Student: The target is UPF0102 protein A2Y82_05275 from the Parcubacteria group: MVLSNYKKQVGSFGQNLAGQFLQKRNYKIIRENFAVKEGEIDIICEKDDQLIFVEVKTRLSENFGLPEEAVNDAKKEKIYIAALKYLEQEQINHDNFRFDCLAVLIDKVQKKATIRHYKNIINDYI

The starting minibinder is: QVYIKRGLSKERRKEARRLWREIRKLQREFRELEKRSGGKVSKKEERKFYKDLRKVIRELIKVTRGFVEEIEEERIELV

Tutor: Every structure and binding effect here is computed, not measured.

Student: The first candidate swaps binder residues Arg6Gln, Leu53Trp and Arg75Lys. Loop residue Arg6 has no stable contact, Leu53 in helix 2 touches target Leu84, and strand residue Arg75 grazes target Ala113 and Thr114. Is the interaction likely to be reinforced?

Tutor: No, likely left as is, so the starting design remains our template. Trp53 adds target Ile81 and Lys75 rests on target Thr114, but binder Ile57 loses that same Ile81, perhaps offsetting the gain.

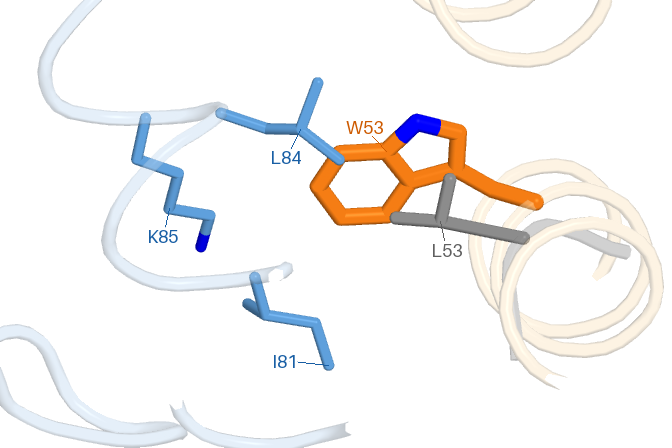
Leu53Trp beside target Ile81, Leu84 and Lys85, with the old side chain gray, the new orange and target residues blue. The close-ups each come from a single predicted structure, whose polar contacts are dashed; the description keeps to bonds found in a majority of the models.

Student: Phe67, in a loop, lies against target Asn120, Ile122 and Asn123; strand residue Glu77 touches target Lys112. Do Phe67Trp and Glu77Gly gain or lose affinity?

Tutor: Neither, as predicted. Trp67 trades target Asn120 for Asp124, and Gly77 hardly makes contact, suggesting that this glutamate contributes little.

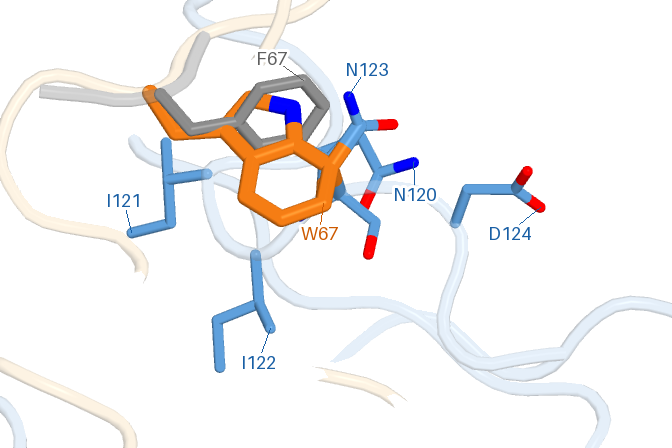
Phe67Trp beside target Asn120 through Asp124.

Student: Would Thr64Val, Val68Ile and Glu70Gln strengthen the grip? Thr64 in helix 2 touches target Ile122, loop residue Val68 touches target Tyr118, and strand residue Glu70 salt-bridges target Lys119.

Tutor: No, the modelled grip weakens greatly. Val64 shifts to target Asn123 and Tyr125, Ile68 makes only glancing contact, and neutral Gln70 loses the bridge. Any of these could contribute.

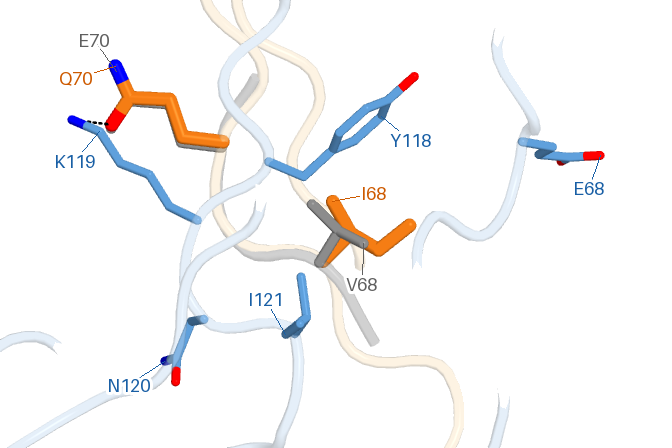
Glu70Gln and Val68Ile near target Tyr118 and Lys119.

Student: On the strand, Glu72 bridges target Arg25 and Lys119, Glu74 bridges target Lys24 and Arg25, and Arg75 makes little contact. Are Glu72Phe, Glu74Arg and Arg75Glu likely to reinforce binding?

Tutor: No, it is likely unchanged. Those bridges vanish and Arg74 faces a like charge, but backbone hydrogen bonds persist. Phe72 covering target Phe21 and Arg25, and Glu75 bridging target Lys112, may compensate.

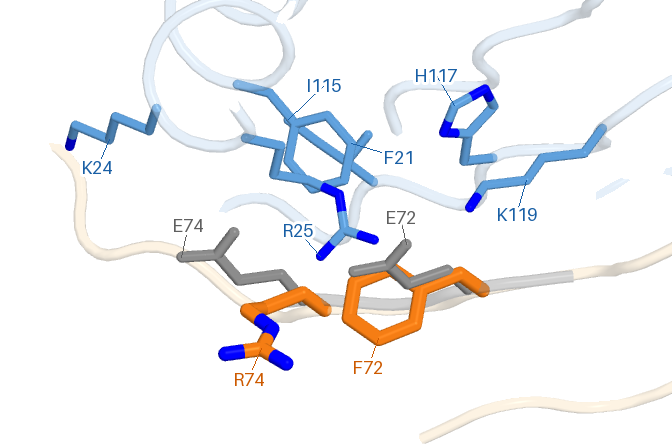
Glu72Phe and Glu74Arg near target Phe21, Lys24 and Arg25.

Student: How does affinity change with Phe67Gln and Glu70Asp, replacing the ring against target Asn120, Ile122 and Asn123 and the bridge to target Lys119?

Tutor: Predicted affinity drops. Gln67 touches only target Asp124, and the shorter Asp70 loses the bridge. Since tryptophan was tolerated at 67, losing a ring there may matter.

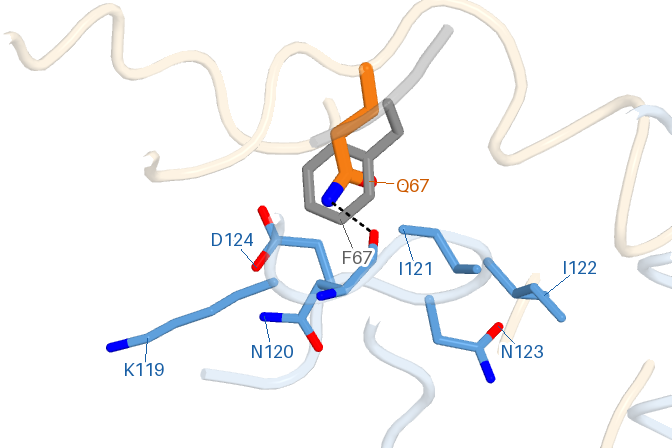
Phe67Gln beside target Lys119 through Asp124.

Student: Would Tyr50Ile and Glu74Tyr tighten the grip? Tyr50 in helix 2 hydrogen-bonds to target Glu38 and Lys85; Glu74 bridges target Lys24 and Arg25.

Tutor: No, computed binding stays roughly level. Ile50 drops those hydrogen bonds, and Tyr74 lies against target Phe21 and Arg25. Binder Glu70 and Glu72 also each lose a bridge, so individual strand charges seem dispensable.

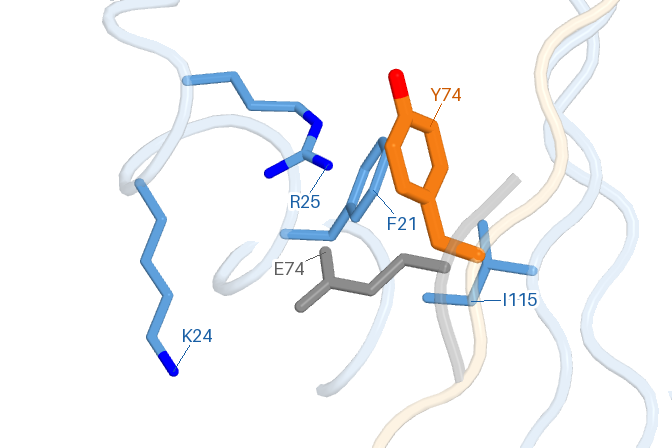
Glu74Tyr near target Phe21, Lys24 and Arg25.

Student: Loop residue Arg65 bridges target Asp73, Arg75 skims the target's strand, and Glu77 touches target Lys112. Are Arg65Ser, Arg75Gly and Glu77Gln likely to reinforce the interaction?

Tutor: No, it is likely much undermined. Gln77 gains a hydrogen bond to target Lys111's backbone, but Ser65 loses the bridge and binder Phe67 loses its packing. Flexible glycine may also loosen the strand.

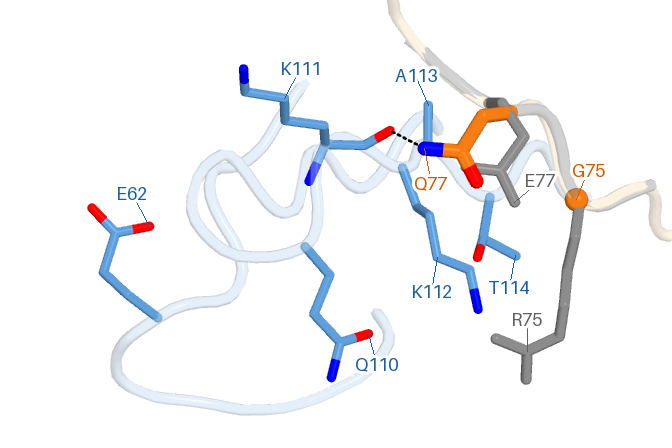
Glu77Gln and Arg75Gly near target Lys111 through Thr114.

Student: Do Ile76Leu, Glu77Tyr and Leu78Ile gain or lose affinity? Ile76 meets target Ala113, Glu77 meets target Lys112, and Leu78, just beyond the strand, touches both plus target Phe13, Leu17 and Lys111.

Tutor: Neither is predicted. Leu76 shifts to target Ile115, Tyr77 keeps its neighbor, and Ile78 retains most contacts. Similar hydrophobic side chains apparently serve equally well at 76 and 78.

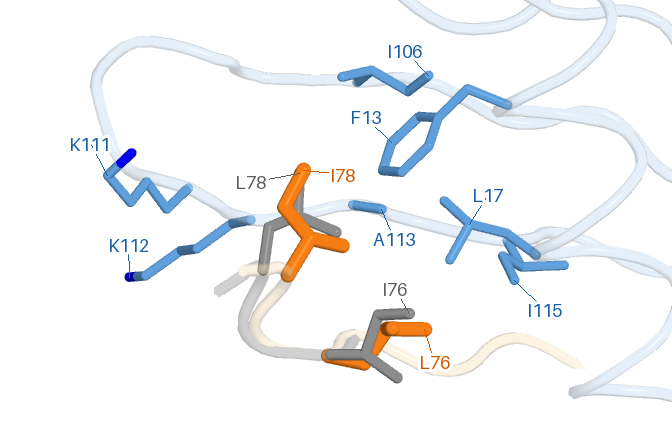
Leu78Ile and Ile76Leu near target Phe13, Leu17 and Ile115.

Student: Would Trp20Lys, Lys25Arg and Glu69Asp strengthen the grip? In helix 1, Trp20 touches target Leu84, Phe97, Phe99 and Ile126, while Lys25 has no lasting partner. Strand residue Glu69 hydrogen-bonds to target Asn120.

Tutor: Yes, predicted binding strengthens, and this becomes the template. Lys20 still touches target Phe97, bridges target Asp124 and hydrogen-bonds to target Asp95's backbone. Asp69 adds a hydrogen bond to target Asn123, while Arg25 stays unengaged. A positive tip plausibly suits that acidic patch, though the swaps' effects aren't separated.

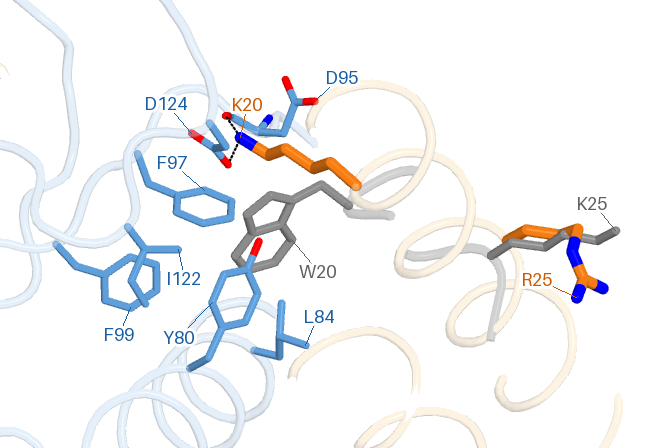
Trp20Lys and Lys25Arg, with target Asp95, Phe97 and Asp124.

Student: In this template's helix 1, Arg24 touches target Asp95 and Gln27 touches target Leu84. Are Arg24Met and Gln27Val likely to reinforce the interaction?

Tutor: Yes, likely reinforced, so both swaps join the template. Met24 adds target Phe97, and Val27 keeps target Leu84. Nonpolar side chains probably suit these oily neighbors better.

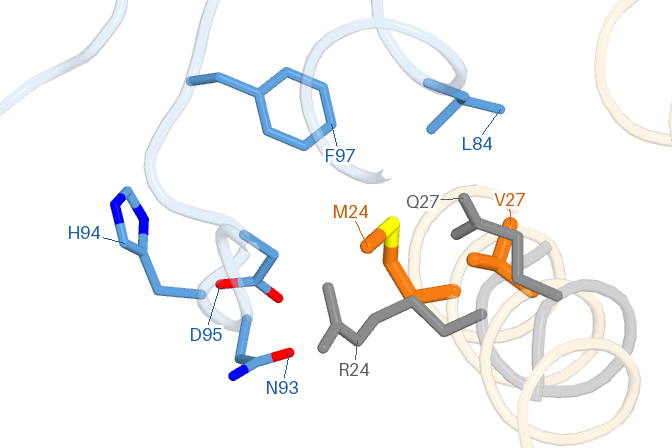
Arg24Met and Gln27Val near target Leu84, Asp95 and Phe97.

Student: What happens to affinity with Arg6Pro, Met24Arg and Asp69Glu? Arg6 brushes target Tyr125, Met24 touches target Asp95 and Phe97, and Asp69 hydrogen-bonds to target Asn120 and Asn123.

Tutor: It is predicted to fall. Pro6 has no steady partner, and Glu69 loses target Asn123. Arg24 bridges target Asp95, but it and binder Lys20 both lose target Phe97. The new bridge may not repay those losses.

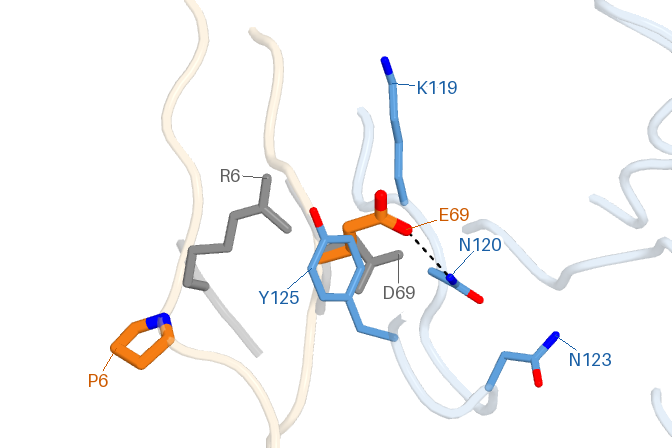
Asp69Glu and Arg6Pro, with target Asn120, Asn123 and Tyr125.

Student: Would Arg17Lys, Lys20Arg and Ser37Thr, all in helix 1, strengthen the grip? Arg17 hydrogen-bonds to target Tyr125's backbone, Lys20 engages target Asp95, Phe97 and Asp124, and Ser37 has no regular contact.

Tutor: No, modelled binding stays about the same. Lys17 loses that hydrogen bond and Thr37 stays unengaged. Arg20 reproduces lysine's contacts, suggesting that either long, positive side chain fits.

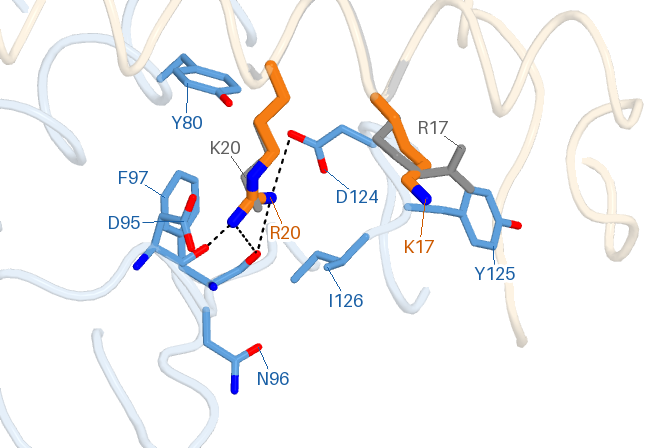
Lys20Arg and Arg17Lys near target Asp95, Phe97, Asp124 and Tyr125.

Student: Lys20 bridges target Asp124, Leu60 in helix 2 touches target Tyr80 and Ile122, and Glu72 bridges target Arg25 and Lys119. Are Lys20Met, Leu60Phe and Glu72Arg likely to reinforce binding?

Tutor: No, it is likely severely undermined. Phe60 adds target Asn123, but Met20 keeps only target Phe97, and Arg72 loses both bridges. Neutral phenylalanine was tolerated at 72, so positive charge among basic neighbors may add to the cost at 20.

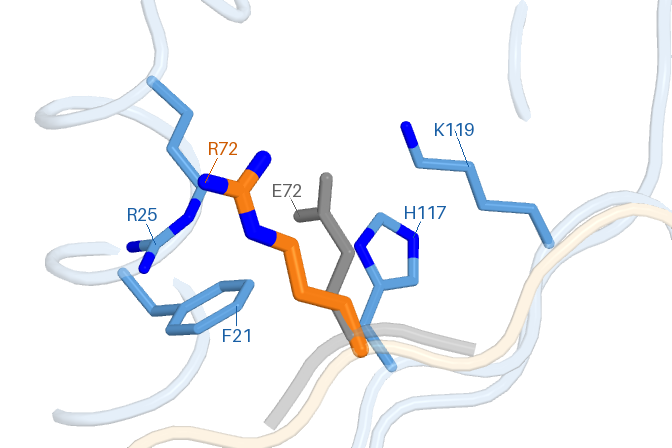
Glu72Arg near target Phe21, Arg25 and Lys119.

Student: Does pairing Lys20Met with Leu78Tyr gain or lose affinity? Lys20 has its polar contacts around target Asp124, and Leu78 sits against target Phe13 and Leu17.

Tutor: It loses predicted affinity. Tyr78 keeps leucine's contacts and adds target Ile106, whereas Met20 merely grazes target Tyr80 and Phe97. That points toward the missing amine, without isolating it.

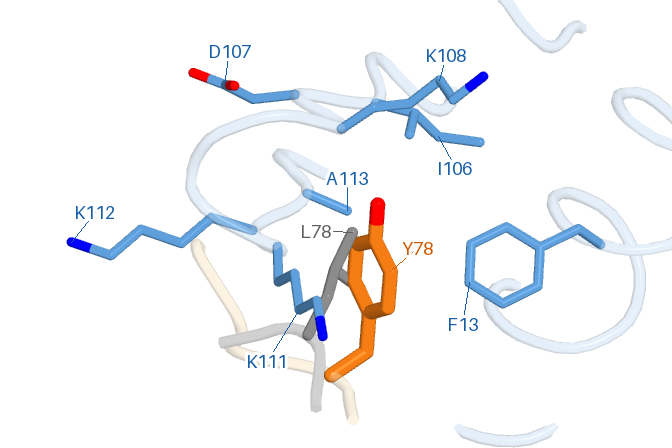
Leu78Tyr near target Phe13, Ile106 and Lys111.

Student: Would Leu53Asp, Arg58Phe and Leu78Thr strengthen the grip? Leu53 touches target Leu84, Arg58 in helix 2 bridges target Glu77, and Leu78 touches target Phe13 and Leu17.

Tutor: No, the computed grip is far weaker. Asp53 puts charge against that leucine, Phe58 loses contact, and Thr78 gives up target Leu17 despite an extra hydrogen bond. Each mismatch could contribute.

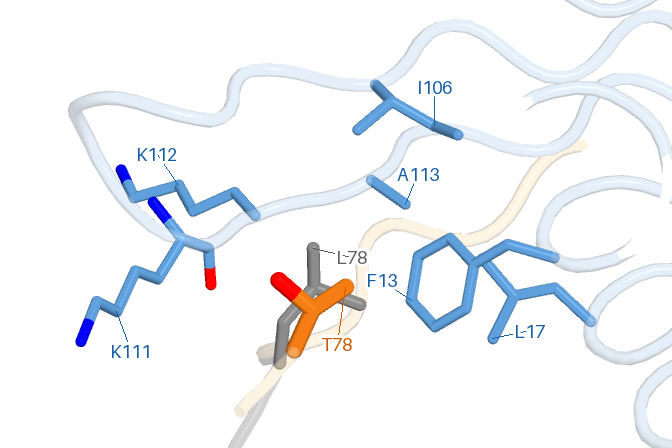
Leu78Thr near target Phe13, Leu17 and Lys111.

Student: Are Lys20Asp, Leu60Met and Thr64Val likely to reinforce the interaction? Lys20 engages target Asp95, Phe97 and Asp124, Leu60 touches target Tyr80 and Ile122, and Thr64 touches target Ile122 and Asn123.

Tutor: No, it is likely greatly undermined. Asp20 loses the bridge and sits near target Asp95, probably repelling it. Met60 touches only target Asn123. Val64 keeps its contacts, though both candidates carrying it fare poorly.

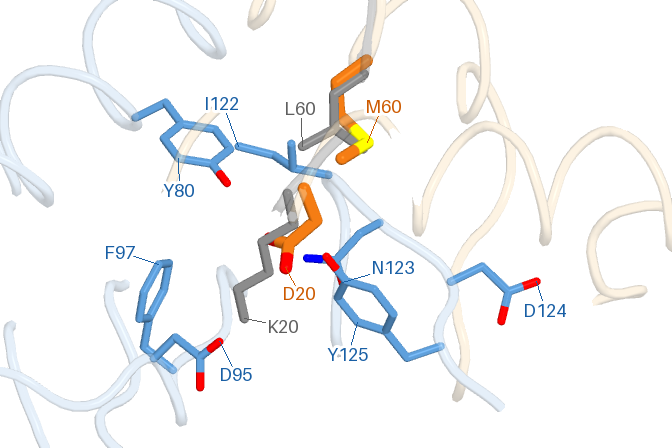
Lys20Asp and Leu60Met near target Tyr80, Asp95 and Asp124.

Student: Which design is best overall?

Tutor: The template carrying Trp20Lys, Arg24Met, Lys25Arg, Gln27Val and Glu69Asp. It is predicted to bind far better than the start, with a confidently modelled interface: QVYIKRGLSKERRKEARRLKREIMRLVREFRELEKRSGGKVSKKEERKFYKDLRKVIRELIKVTRGFVDEIEEERIELV

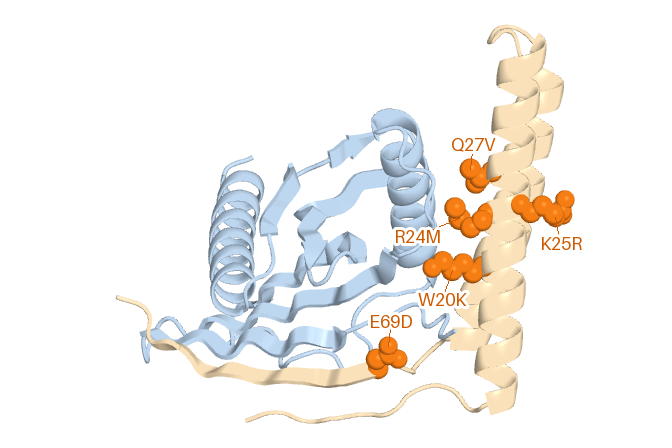
The final complex, with target pale blue, binder pale orange and changed side chains as orange spheres.

Student: So what does this target want from a binder?

Tutor: The predictions favor lysine or arginine at binder position 20, reaching target Asp124 and the backbone of target Asp95 and Phe97. They favor nonpolar side chains at 24, 27, 53 and 60, against target Phe97, Leu84 and Tyr80, and leucine or isoleucine at 78, against target Phe13 and Leu17. The best design also keeps Arg54, Arg58 and Arg65 opposite target Glu77 and Asp73.

The binder strand should keep its backbone pairing along target Lys111 to Lys119, with Asp69 reaching target Asn120 and Asn123. Several strand side chains, notably 74 and 77, appear forgiving.

The predictions argue against methionine or aspartate at 20 and, more tentatively, Asp53, Val64, Gln67, Arg72, Gly75, replacing Glu70 or removing the arginines at 58 and 65. Since swaps always come in groups, each preference remains an inference.